Engineer: The target is an ATP cone domain-containing protein from Pseudomonas syringae group genomosp. 7, and the binder is a nanobody.

Target sequence: FERVQLRELMVIKKTGRKVPFNRDKLVRSFEVALRKRPVERDRIERAVSGIVRRLESSGETEISCEQIGLQVLEAMKSLDDVGFVRYAS

Starting nanobody: QVQLQESGGGLVQAGGSLRLSCAASGRLSSITVFGWFRQAPGKEREFVAAVLSTSDLSYNADSVKGRFTISRDNAKNTVSLQMNSLKPEDTAVYYCAAIRVSFDEPNGEHYWGQGTQVTVSS

Predicted structure:
């Protein structure tokens, strides 16, 4: 049994500063937008895992906060229209 | 650093149509959402429709679903709102918005146009 080596991904902030990608921040983005919404945790986890897989397979070692935001918007629209509007606003 | 200019507003009879247009200029590369909002007198500004900057994925508020269509022309950096079957309750100032949504920042940056008046008479 071997642990799969995760690709190091840096997030480019709007200031130009680069920080490591943090999966927990991605989960929190969904949790805040979906507060009090009838969306099961399993659906949120699958959406987050799907975004992570797309980021890892992109071949990029750096990605902007806005590019990740776009993927969150797409996933949120599939999860809950109210969550989508909250996140887009 | 983002400028938005709406056009196409006016007076129209109930049941009629209008097409609003929004010309966007400036630093657009970080914009993730283009949208339309409206504000009637004495009411809060409300969401009307949005489209993602990089795809045709869009959403219309329930109050306008089936009647309004948002679209984007990347070559001209314009966002349009086709408004059909207009009702007196659609009367409002309509604002174009460009929004930068970042995944780990709680408040997106909003850029607003000046607004264009739409008046629907019965």

What does the site look like?

Analyst: It is mostly helical, with hydrophobic target residues such as L70, L73, F84 and V85 alongside charged K13, K14 and E66. Numbering is sequential along each chain, with no antibody scheme. All structures and changes in binding here are predictions, not measurements.

Engineer: What happens with S30→R in CDR1 plus F103→Y in CDR3?

Analyst: The pair comes out ahead in the prediction and becomes the baseline. R30 adds a salt bridge to target E66 and a hydrogen bond to the backbone of target K14. Y103 keeps phenylalanine's contacts with target K25, L26, C65 and I68, reaches V11 and F21, and hydrogen-bonds to the N22 backbone, plausibly through its hydroxyl. Neither swap can be credited alone.

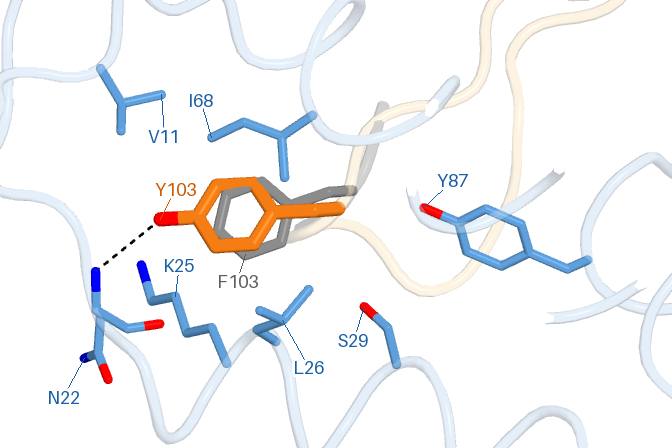
F103→Y, with the old side chain gray, the new one orange and target residues, including V11, N22 and L26, blue. The close-ups each come from a single predicted structure, whose polar contacts are dashed; the discussion ignores those that don't recur across predictions.

Engineer: And S53→V in CDR2 with S102→N in CDR3?

Analyst: That variant is predicted to be strongly deleterious. S53 only grazes target L70, while S102 rests against target C65. Asparagine may be too large there, but the variant has no reliable pose, and either swap could be responsible.

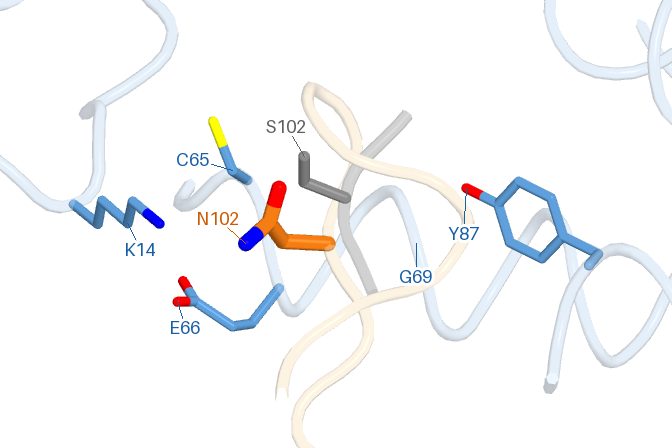
S102→N near target C65, E66 and Y87.

Engineer: How does E109→W in CDR3 fare?

Analyst: It falls far behind in the prediction. A salt bridge to target K14 gives way to a hydrogen bond with the target's A88 backbone, and binder R30 also loses touch with K14. The new bond seems a poor substitute for the charge pair.

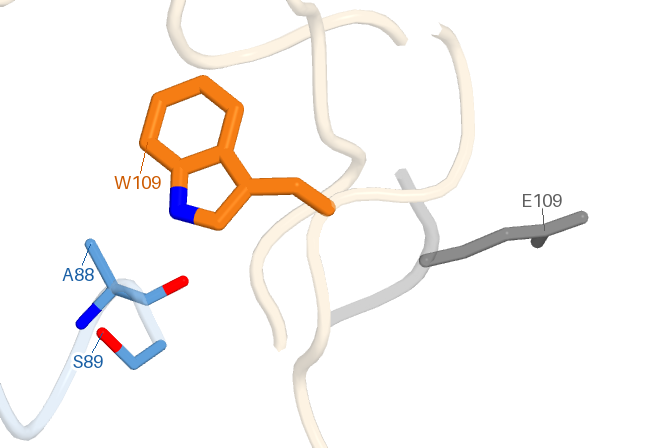
E109→W near target A88 and S89, with the old binder laid onto the new pose.

Engineer: What about L52→F in CDR2?

Analyst: It is predicted to be very damaging. Leucine nestles against target L70 and L73, whereas the variant cannot be placed with confidence. A rigid ring may not fit this patch, despite being hydrophobic.

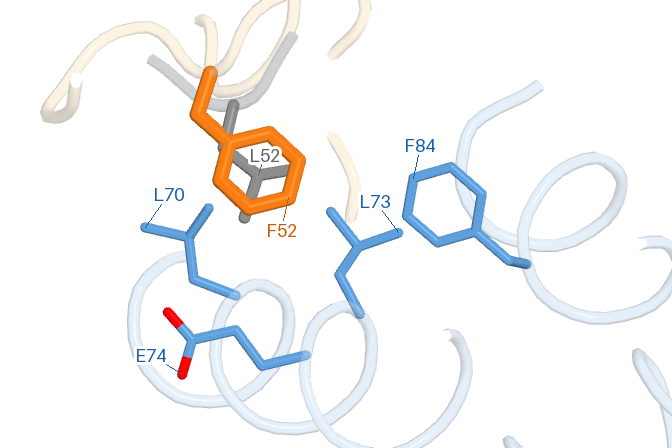
L52→F near target L70, L73, E74 and F84.

Engineer: And R30→K in CDR1?

Analyst: That comes out behind in the prediction. Lysine keeps the salt bridge to target E66 but loses the packing and backbone hydrogen bond with target K14. Positive charge alone apparently does not reproduce arginine's role in this baseline.

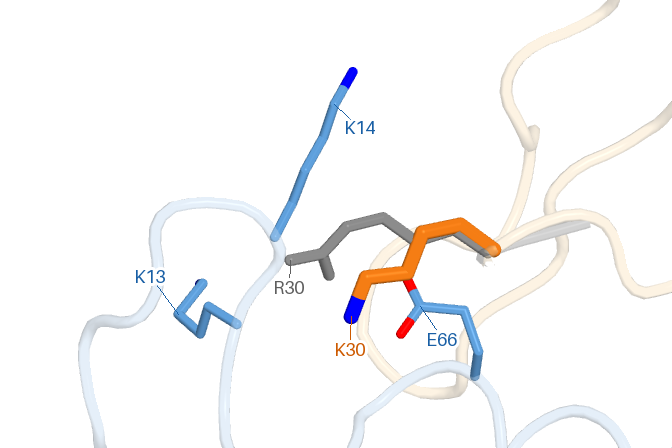
R30→K near target K13, K14 and E66.

Engineer: What does G108→P do in CDR3?

Analyst: It is predicted to be advantageous and joins the baseline. Glycine has no lasting target contact, while proline lies against target S89. Proline may also stiffen the loop usefully, although binder S102 loses a backbone hydrogen bond to target Y87.

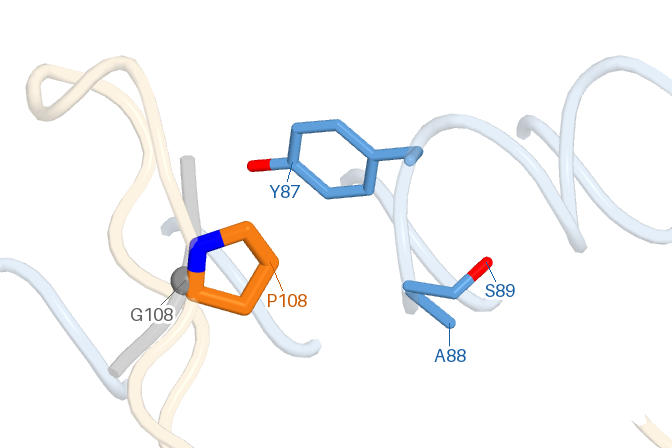
G108→P near target Y87, A88 and S89.

Engineer: And next door, E109→N?

Analyst: The swap is predicted to be deleterious. Asparagine still hydrogen-bonds to target K14 but cannot form glutamate's salt bridge, which suggests that the negative charge matters.

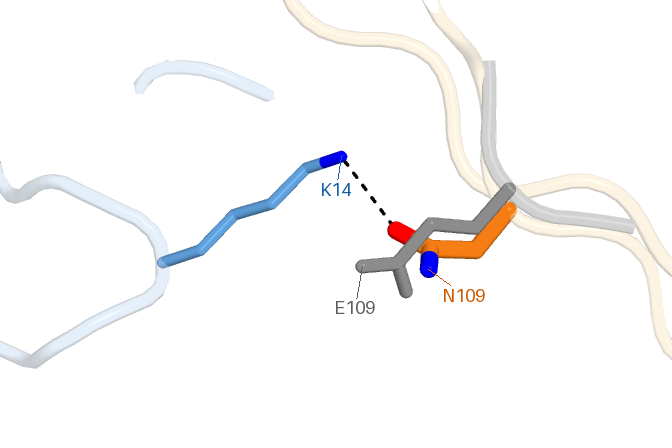
E109→N beside target K14.

Engineer: How about T32→H in CDR1 with Y59→R in CDR2?

Analyst: Together they land far behind in the prediction, with no dependable pose. In the baseline, T32 touches target E66 and L70, and Y59 spreads over target K77, D81, F84 and V85. Histidine could crowd its spot, or arginine could be a poor replacement for the ring; the effects cannot be separated.

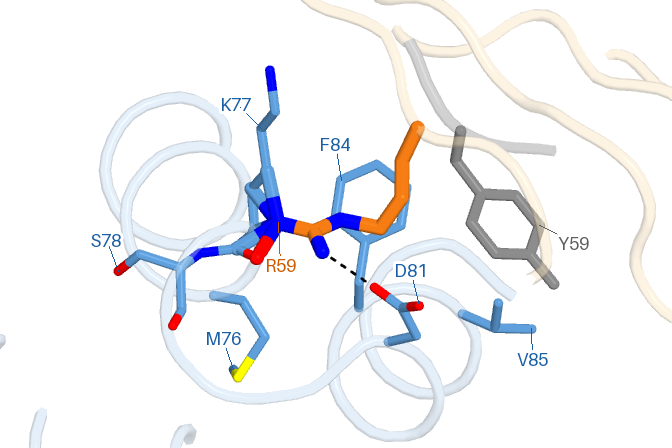
Y59→R near target K77, D81, F84 and V85.

Engineer: What does R30→Q give?

Analyst: It is predicted to be damaging. Glutamine stays against target K14 and E66 and hydrogen-bonds to the K14 backbone, but the E66 salt bridge disappears. That loss may matter in this particular baseline.

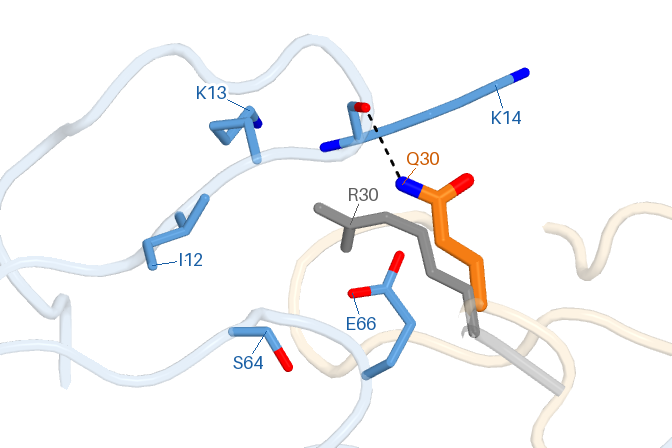
R30→Q near target K14, S64 and E66.

Engineer: And S102→A in CDR3?

Analyst: This one is predicted to be beneficial and is carried forward. Alanine meets target C65 just as serine does, and binder P108 gains contact with target A88. A small nonpolar group may suit this spot because it has no hydroxyl needing a partner.

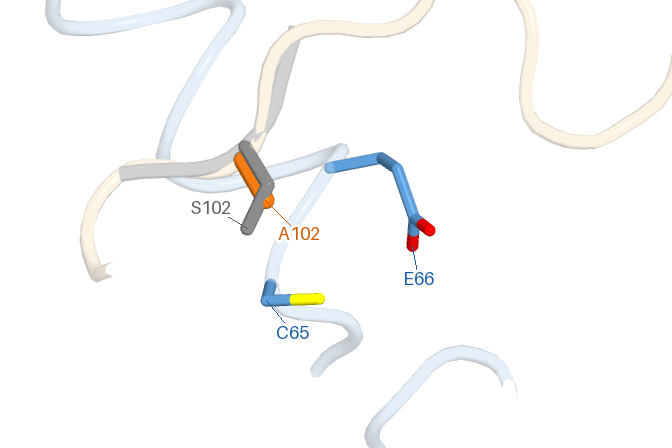
S102→A beside target C65 and E66.

Engineer: What about S58→N in CDR2?

Analyst: It is predicted to be neutral, so the baseline keeps serine. Either residue only brushes target K77, which probably explains the indifference, though binder P108 slips off target A88.

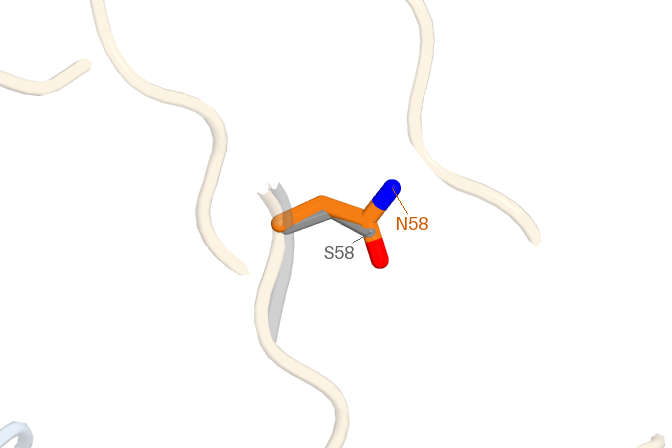
S58→N, with no target residue close enough to draw.

Engineer: How do R100→S and V101→I do together in CDR3?

Analyst: They are predicted to be severely damaging. Serine reduces the salt bridge with target E66 to a hydrogen bond and no longer reaches target K14. Isoleucine keeps valine's contacts with target L73 and Y87 and adds A88. The bridge from binder framework K65 to target D81 also goes. Lost charge pairing is a plausible cause, but neither swap is isolated.

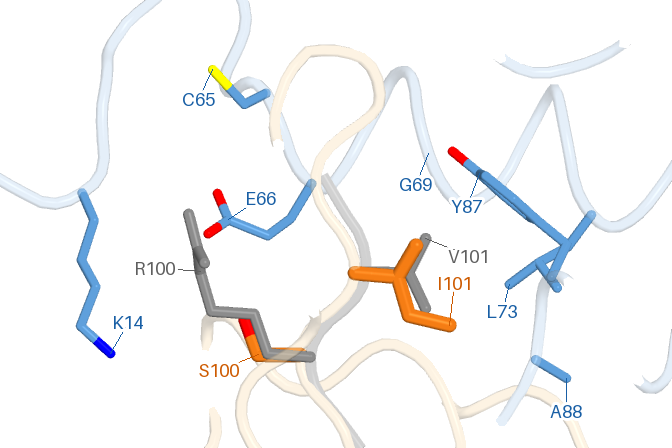
R100→S and V101→I near target K14, E66, L73 and Y87.

Engineer: And L57→D in CDR2 with V101→T in CDR3?

Analyst: The variant comes out behind in the prediction. Leucine lies along target E74 and K77, whereas aspartate brings a like charge near E74. Threonine retains target Y87 but loses L73, and binder L52 loses target L70 and E74. Repulsion and poorer hydrophobic packing could both contribute.

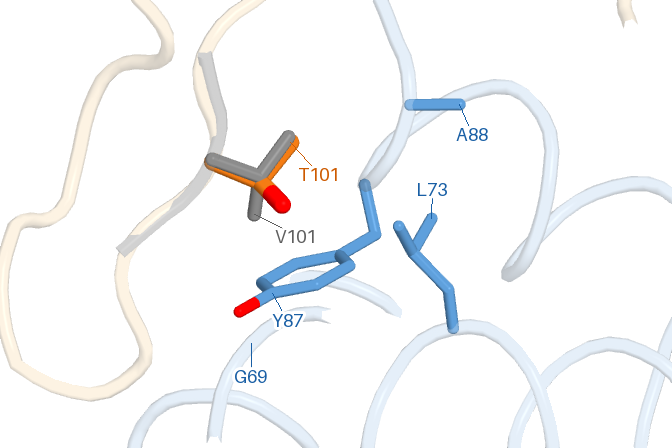
V101→T near target L73, Y87 and A88.

Engineer: What about R100→Y alone?

Analyst: The prediction puts it far behind. Tyrosine still touches target K14 and E66 but forms no salt bridge, and binder D104 loses its packing against target K13. Bulk apparently cannot replace arginine's charge here.

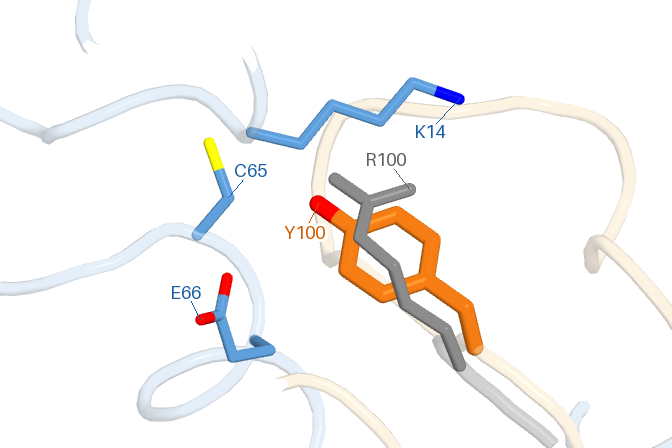
R100→Y near target K14, C65 and E66.

Engineer: And Y103→D in CDR3?

Analyst: It is predicted to be highly deleterious, and its pose is uncertain. Tyrosine fills a largely hydrophobic pocket that includes target V11, F21, L26 and I68. Short, charged aspartate would probably underfill it and be costly to bury.

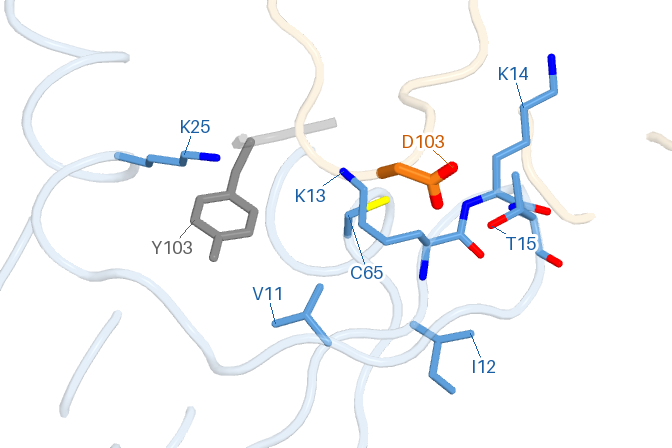
Y103→D laid onto the baseline's pose, near target V11, K13, K25 and C65.

Engineer: What does R30→S, restoring the starting residue, do?

Analyst: It is predicted to be tolerated, with little change, and R30 stays. Serine keeps contact with target E66 and drops K14. Arginine has no E66 salt bridge in this baseline, so there may be less to lose, but the contacts do not fully explain why serine holds level when lysine and glutamine do not.

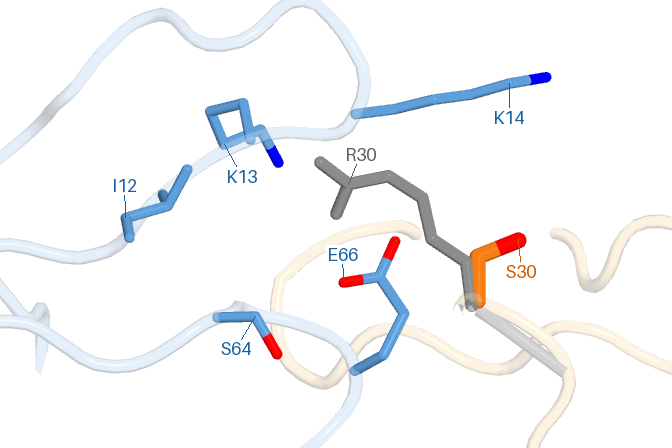
R30→S near target K13, K14 and E66.

Engineer: How about V101→I with Y103→R?

Analyst: That pair comes out far behind in the prediction, without a trustworthy pose. Isoleucine adds bulk where valine meets target L73 and Y87, and arginine puts a charge in place of the pocket-filling ring. The latter seems the likelier problem, though this variant cannot establish that.

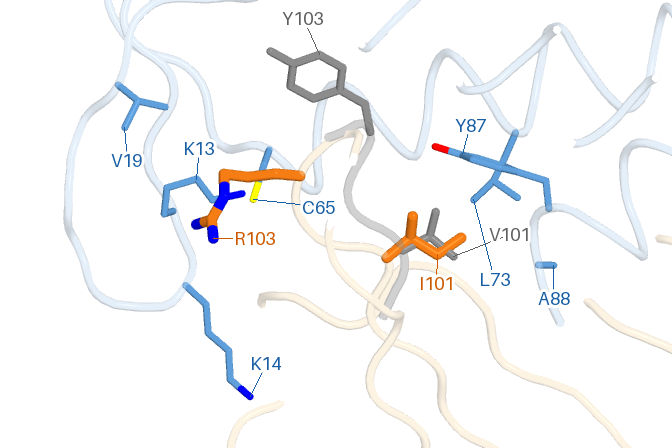
V101→I and Y103→R laid onto the baseline's pose, near target K13, C65, L73 and Y87.

Engineer: And E109→Y?

Analyst: It is predicted to be deleterious. Tyrosine gives up the salt bridge to target K14 and finds no stable contact, while binder K65 loses its bridge to target D81. As with tryptophan and asparagine, the missing negative charge is a likely cause.

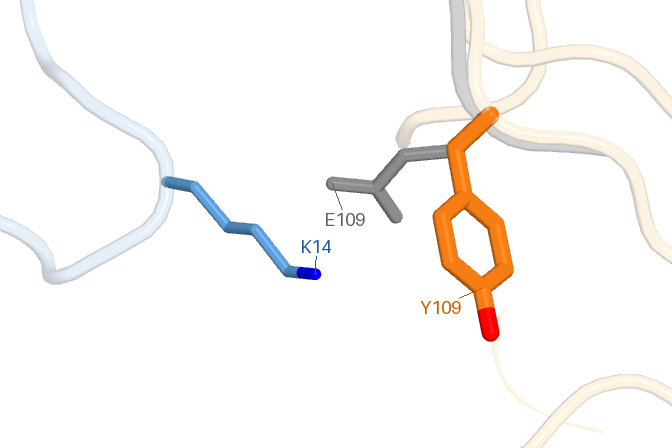
E109→Y with target K14.

Engineer: Which design is best overall?

Analyst: The baseline carrying S30→R, S102→A, F103→Y and G108→P. It comes out far ahead of the start in the prediction, with a confidently modelled interface.

Final sequence: QVQLQESGGGLVQAGGSLRLSCAASGRLSRITVFGWFRQAPGKEREFVAAVLSTSDLSYNADSVKGRFTISRDNAKNTVSLQMNSLKPEDTAVYYCAAIRVAYDEPNPEHYWGQGTQVTVSS

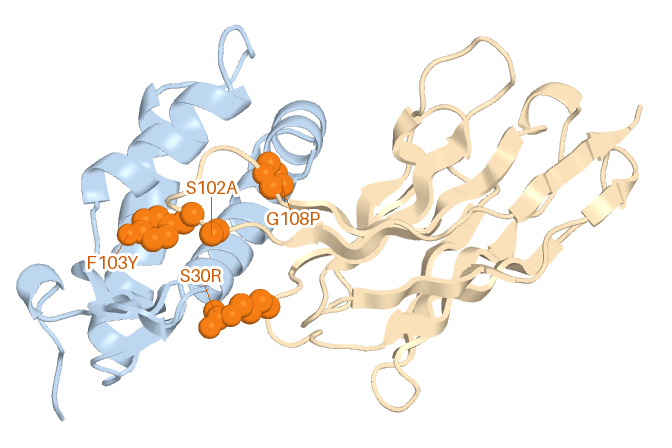
The final complex, with the target pale blue, the binder pale orange and side chains that differ from the start as orange spheres.

Engineer: So what does this target want from a binder?

Analyst: The predictions favor a CDR3 with an aromatic residue, Y103, in the hydrophobic pocket, supported by charge pairs: binder R100 with target E66, and binder E109 with target K14. They also favor small, nonpolar A102 and rigid P108. Binder L52, L57, Y59 and V101 cover the target's helical surface from L70 to Y87, though of these only L52 is changed on its own. Binder position 58 accepts serine or asparagine, and position 30 arginine or serine.

The predictions argue against a charge at binder position 103, uncharged replacements at 100 or 109, phenylalanine at 52, and lysine or glutamine at 30. More tentatively, they also disfavor an acidic side chain facing target E74.